Student: The target is arginyl-tRNA synthetase from Enterobacteriaceae, possibly just one domain: MNIQALLSEKVSQAMIAAGAPADCEPQVRQSAKVQFGDYQANGMMAVAKKLGMAPRQLAEQVLTHLDLNGIASKVEIAGPGFINIFSRPGISGAARSAGAGFRSSGRHPTD

The starting design is an 80-residue minibinder: SLRRLILASARQAVAATKLYLEHYEEERDDLRYFLLRIRSSRESAKEMMRRIGGREPTDDLERVDRELERYEEEVRRRLQ

The predicted pose of the binder on its target:
Amino acid sequence: MNIQALLSEKVSQAMIAAGAPADCEPQVRQSAKVQFGDYQANGMMAVAKKLGMAPRQLAEQVLTHLDLNGIASKVEIAGPGFINIFSRPGISGAARSAGAGFRSSGRHPTD
Amino acid sequence: SLRRLILASARQAVAATKLYLEHYEEERDDLRYFLLRIRSSRESAKEMMRRIGGREPTDDLERVDRELERYEEEVRRRLQ
Repeated sequence: MNIQALLSEKVSQAMIAAGAPADCEPQVRQSAKVQFGDYQANGMMAVAKKLGMAPRQLAEQVLTHLDLNGIASKVEIAGPGFINIFSRPGISGAARSAGAGFRSSGRHPTD
Repeated sequence: SLRRLILASARQAVAATKLYLEHYEEERDDLRYFLLRIRSSRESAKEMMRRIGGREPTDDLERVDRELERYEEEVRRRLQ
């Protein structure tokens, strides 16, 4: 199972439930820096204006429809309307390794 | 690959900043978030270019860093 593909499907479904078009793009990407989650969804920015909403408002609505139980340990809205997704321990080995390997001076990237 | 991840992340930061500045009402905390996001992407691109060390062309990383620099300057001006 590809975790990014699973998250993308969950986010797009939540976006559609919140009013986004059926062909909306959730724009879920693995984060280069863990401070932005293990993954970040950025798709609300592109569609919020069409829905008459601020991106943060759309992200809040999306979050009410987003069920990541068993997949994410934390989900949060960041900035103007990004959704940061933190994987459960064991779901993303990169996130666990990065957490152990680069905490020295300000939570640097997963490389 | 890590290079592809860095490029995708940087392009996403540019696109999101651009959309925000063009379409939405600005708030200082949002601008500070974009500045953080842009600077983080620039750091990663520069680290990748150093790791490559001339062994491969880096035109893609250089171009995205110039775009990030442009938006970093624009966001910084709006915060001042």

How does it sit?

Tutor: All structures and binding outcomes here are computed, not measured. The binder's first helix runs from the target's Q30 and A32, past N42, to the target helix carrying M45 and K49. On the binder's second helix, Y33 and F34 cover the target's P80 and F82, while D30 pairs with its R56.

Student: Does Y to E at position 20 make binding tighter or looser?

Tutor: Much looser, by prediction. Y20, on the first helix, rests against the target's P80, and with glutamate the binder cannot be placed reliably. A charge probably suits this nonpolar spot far less than a ring does.

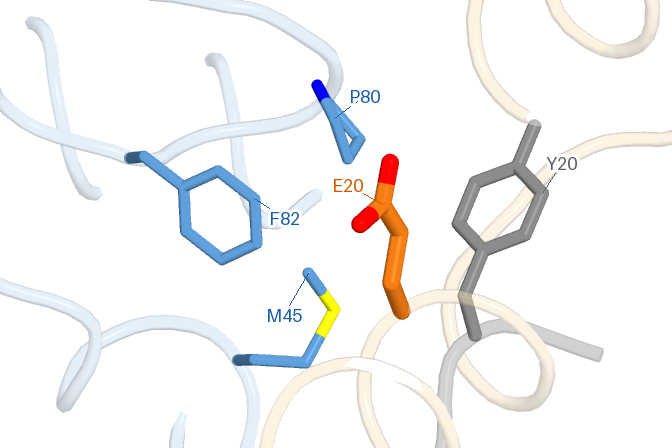
Y to E at position 20, overlaid on the earlier pose, with the old side chain gray, the new one orange and the target's M45, P80 and F82 blue. Throughout, dashed lines are the polar contacts of just the one model drawn; some don't hold up in repeat predictions, and the text doesn't count them.

Student: Do A to S at position 16 and L to Y at position 19 together improve, impair or maintain binding?

Tutor: They likely improve it, and this becomes the working design. On the first helix, Y19 covers the target's M45 and A46 as leucine does, while S16 only grazes its M45 and F82, easing off alanine's contact with F82. The broader ring may help, but neither mutation is tested alone.

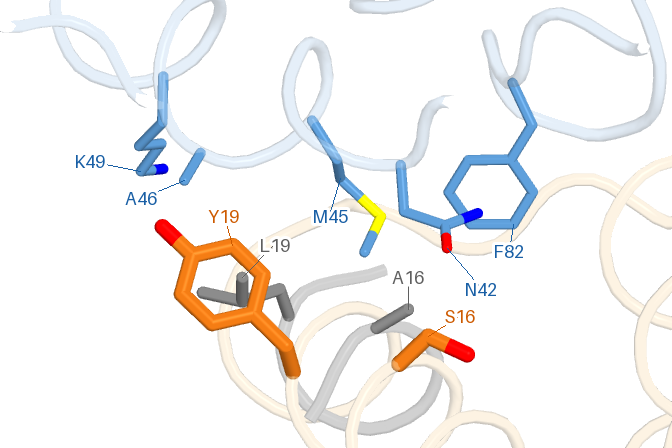
A to S at position 16 and L to Y at position 19, with the target's N42, M45, A46, K49 and F82.

Student: How would Y to F at position 24 change the interaction?

Tutor: It is predicted to strengthen it, so F24 stays. This loop residue loses its hydrogen bonds to the target's backbone at M45 and K49, but still lies against M45, K49 and P55. The ring apparently matters more than the hydroxyl.

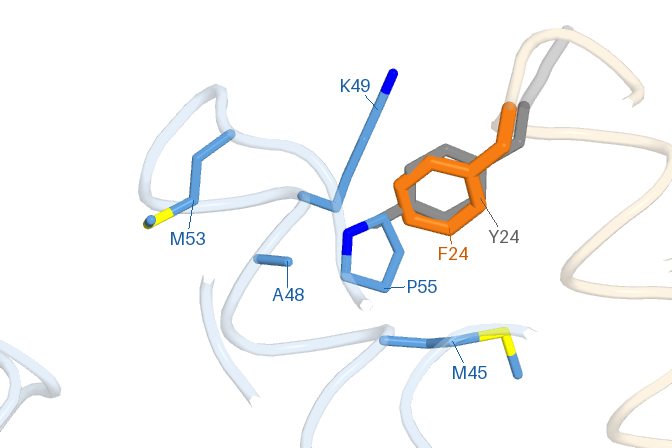
Y to F at position 24, with the target's M45, K49 and P55.

Student: Is binding tighter or looser with E to Y at position 27?

Tutor: Far looser in the prediction, so E27 remains. This loop glutamate forms a salt bridge with the target's R56, which tyrosine cannot replace. That may explain the drop, though the variant has no dependable placement to inspect.

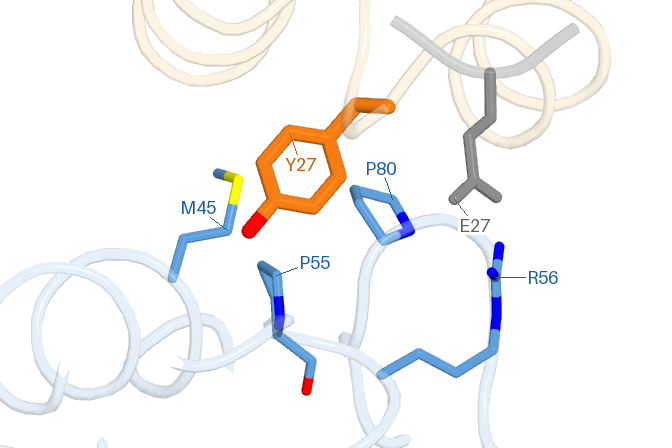
E to Y at position 27, overlaid on the earlier pose, with the target's P55, R56 and P80.

Student: What is your estimate for Q to E at position 12?

Tutor: It likely maintains binding, and Q12 stays. Both side chains touch the target's N42 from the first helix. Glutamate adds a hydrogen bond there and a salt bridge to the target's R29, but the binder's H23 loses its backbone hydrogen bond to the target's K49. The changes may cancel.

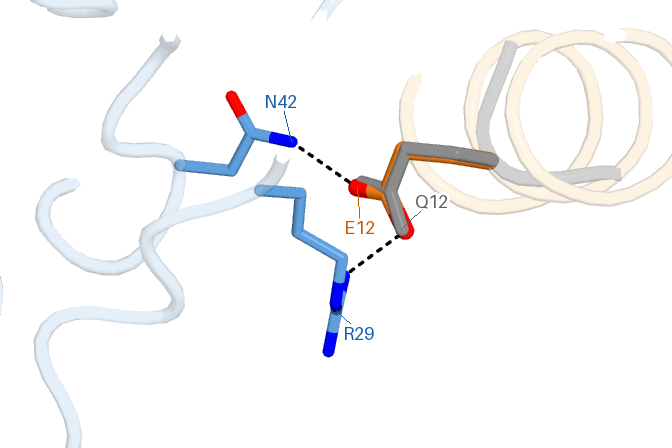
Q to E at position 12, with the target's R29 and N42.

Student: What would Y to Q at position 19 with R to P at position 37 do?

Tutor: They would greatly weaken predicted binding, and both are dropped. Y19 covers the target's M45 and A46, and R37 leans on its F36, whereas the variant finds no convincing fit. Proline could disrupt the second helix, or the lost ring could be responsible.

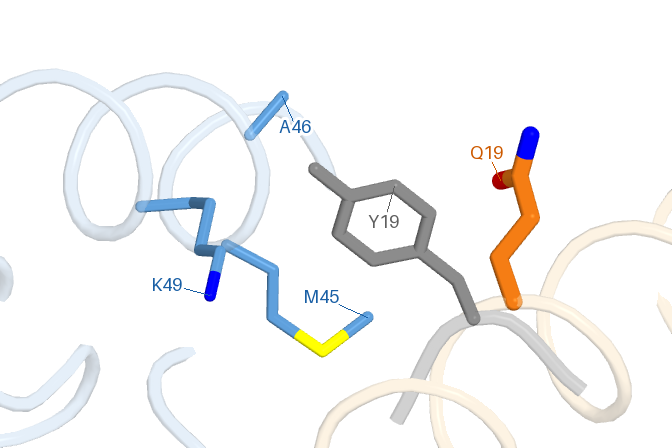
Y to Q at position 19, overlaid on the earlier pose, with the target's M45, A46 and K49.

Student: Does F to L at position 24 tighten or loosen binding?

Tutor: It loosens modelled binding sharply, so F24 stays. The binder's placement becomes uncertain. Leucine is also hydrophobic, so the target's M45, K49 and P55 seem to need a broad aromatic face, which tyrosine and phenylalanine both offer.

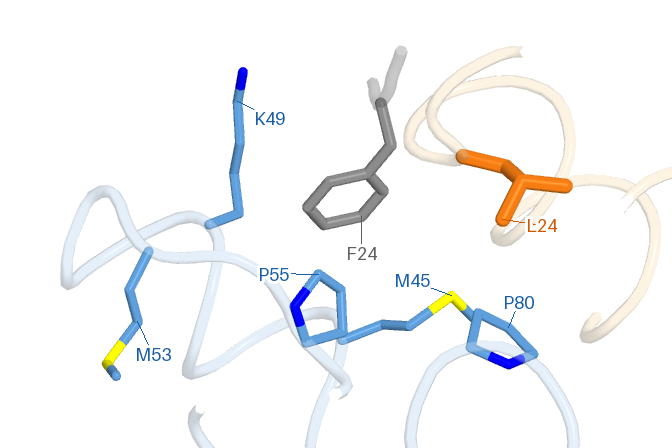
F to L at position 24, overlaid on the earlier pose, with the target's M45, K49 and P55.

Student: Does Y to F at position 33 improve, impair or maintain binding?

Tutor: It likely impairs it, so Y33 remains. Phenylalanine still meets the target's A78, G79, P80 and F82, but loses the hydrogen bond to Q40 and the contact with F36. Unlike the hydroxyl at binder position 24, this one appears useful.

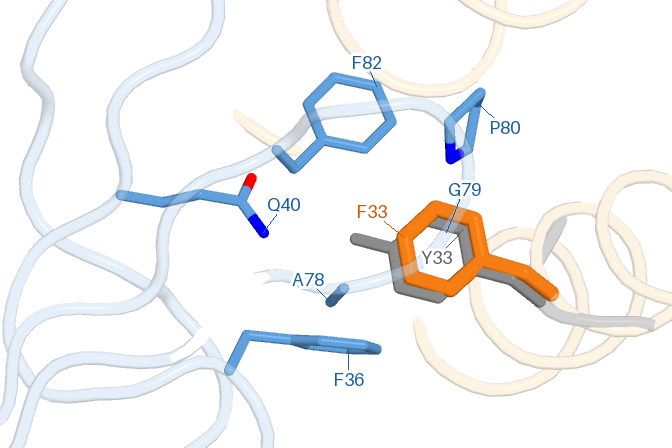
Y to F at position 33, with the target's F36, Q40, P80 and F82.

Student: How would Y to E at position 20 affect the current working design?

Tutor: It would again weaken predicted binding severely, and Y20 stays. The ring now touches the target's M45 as well as P80, and glutamate again leaves no trustworthy arrangement, consistent with a need for nonpolar contact.

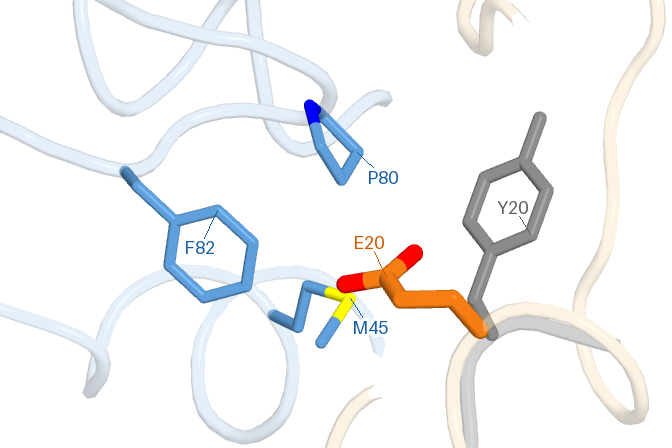
Y to E at position 20, overlaid on the working design's pose, with the target's M45, P80 and F82.

Student: Is binding tighter or looser with S to D at position 9?

Tutor: Tighter, as computed, and D9 is carried forward. Serine, on the first helix, only brushes the target's A32. Aspartate settles against it and accepts a hydrogen bond from its backbone, plausibly anchoring the helix to that target loop.

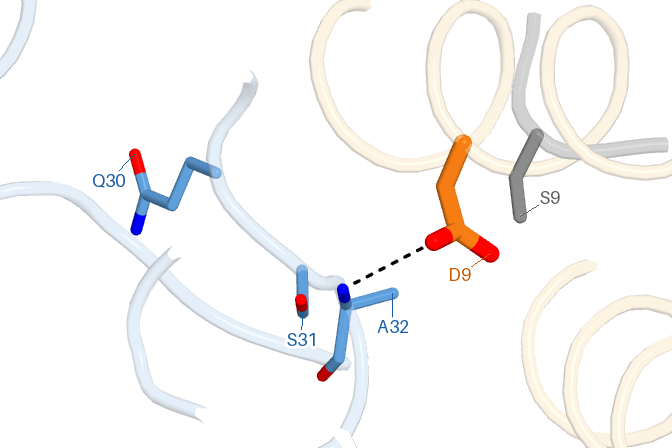
S to D at position 9, with the target's Q30, S31 and A32.

Student: What do you expect from M to E at position 48?

Tutor: It likely maintains binding, and M48 stays. Neither side chain at this second-helix position keeps contact with the target, which probably explains the indifference.

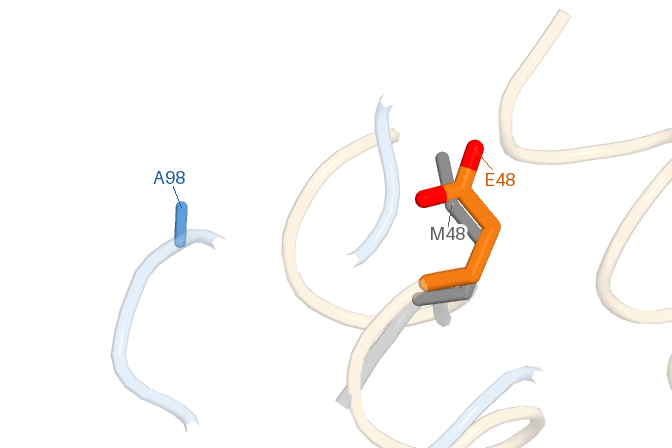
M to E at position 48, with the target's A98.

Student: How would F to L at position 34 change the interaction?

Tutor: It is expected to strengthen it, and L34 joins the working design. Leucine keeps the second helix against the target's P80 and F82. The binder's S16 and R37 gain hydrogen bonds to the target's N42 and Q40 respectively, although Y33 loses touch with P80. The smaller side chain may let its neighbors seat better.

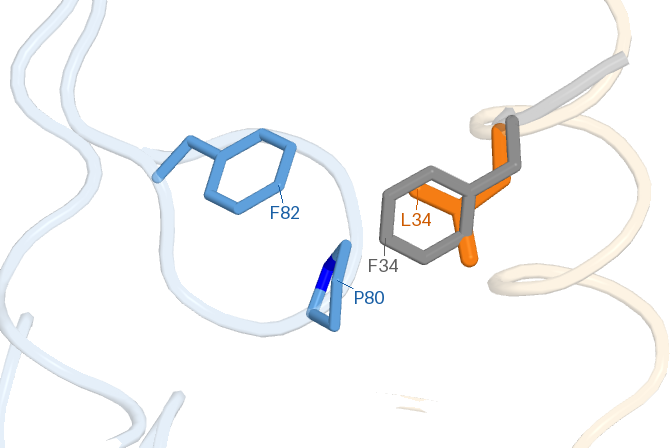
F to L at position 34, with the target's P80 and F82.

Student: Does H to D at position 23 give tighter or looser binding?

Tutor: Much looser, by prediction, so H23 stays. Late in the first helix, histidine lies against the target's K49 and hydrogen bonds to it through the backbone. Aspartate keeps the contact but trades that bond for a salt bridge. The contacts do not readily explain so large a loss.

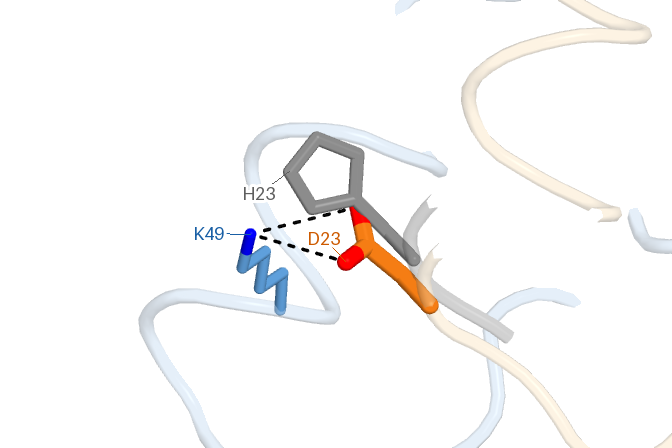
H to D at position 23, with the target's K49.

Student: Does E to D at position 43 improve, impair or maintain binding?

Tutor: It likely maintains it, and E43 remains. This second-helix glutamate now only skims the target's K33, so little seems lost when the shorter aspartate makes no lasting contact.

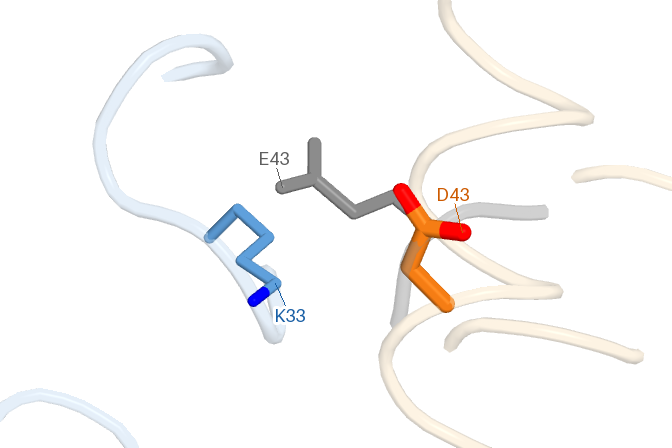
E to D at position 43, with the target's K33.

Student: And how would E to R at position 43 change things?

Tutor: It likely wouldn't change binding, so E43 stays again. Arginine swaps a glancing contact with the target's K33 for one with Q35. Tolerance of a reversed charge suggests a peripheral position.

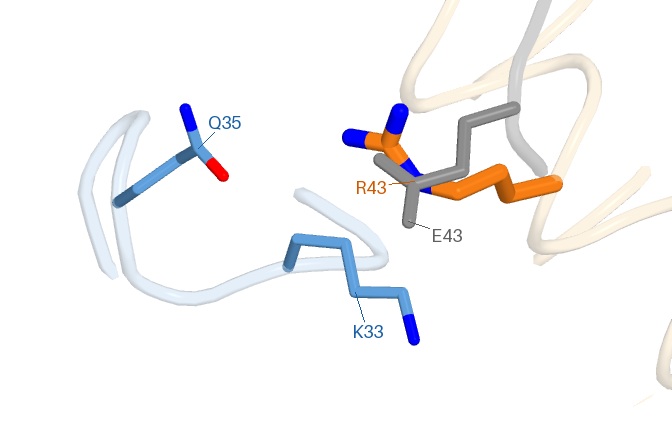
E to R at position 43, with the target's K33 and Q35.

Student: Is binding tighter or looser with S to N at position 16 plus S to D at position 44?

Tutor: Looser, as modelled, and neither is kept. N16 preserves serine's contacts with the target's N42 and F82 and adds M45. On the second helix, D44 turns a faint contact with the target's K33 into a salt bridge. However, the binder's Q12 and H23 lose their existing hydrogen bonds while others form, suggesting a shift that either mutation could cause.

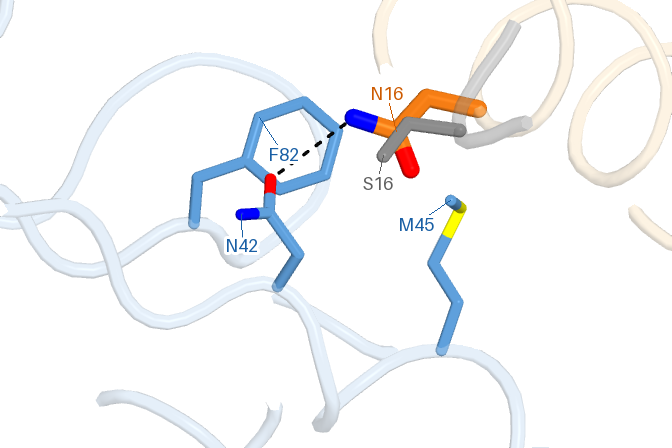
S to N at position 16, with the target's N42, M45 and F82.

Student: What is your estimate for R to V at position 4 with R to D at position 37?

Tutor: They likely impair binding, so both arginines stay. Position 4, on the first helix, has no persistent target contact either way. D37 gives up the target's F36 and Q40 for a salt bridge with K33, and the binder's Q12 and S16 lose hydrogen bonds. Position 37 is the likelier cause, though it is not isolated.

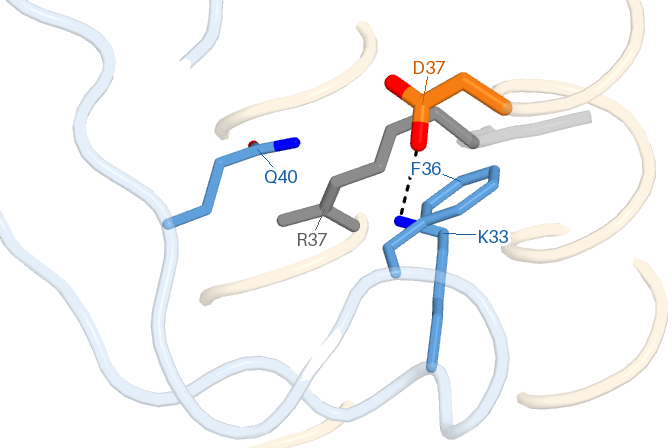
R to D at position 37, with the target's K33, F36 and Q40.

Student: Which design is best overall?

Tutor: The working design with D9, S16, Y19, F24 and L34, predicted to bind far better than the start, with a confidently modelled interface: SLRRLILADARQAVASTKYYLEHFEEERDDLRYLLLRIRSSRESAKEMMRRIGGREPTDDLERVDRELERYEEEVRRRLQ

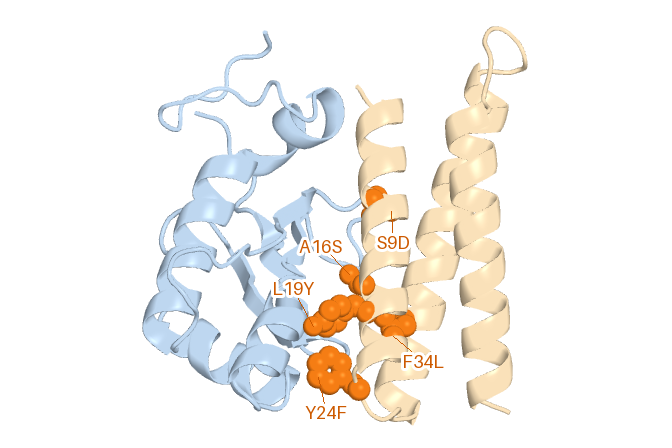
The final complex, with the target pale blue, the binder pale orange and side chains that differ from the start as orange spheres.

Student: So what does this target want from a binder?

Tutor: The predictions favor nonpolar cover for the target's M45, P55, P80 and F82: aromatic rings at binder positions 20 and 24, leucine at 34, and tyrosine at 33, whose hydroxyl reaches the target's Q40. The binder's S16 and Y19 are supported as a pair.

Around that core, they favor aspartate at 9 for the target's A32 backbone, histidine at 23 against its K49, glutamate at 27 near its R56, and probably arginine at 37 by its F36 and Q40. Binder positions 12, 43 and 48 tolerate the mutations tried.

They disfavor acidic residues at 20 and 23, leucine at 24, tyrosine at 27, phenylalanine at 33, and possibly proline in the second helix. They also discourage adding salt bridges to the target's K33 or K49 at the expense of existing hydrogen bonds.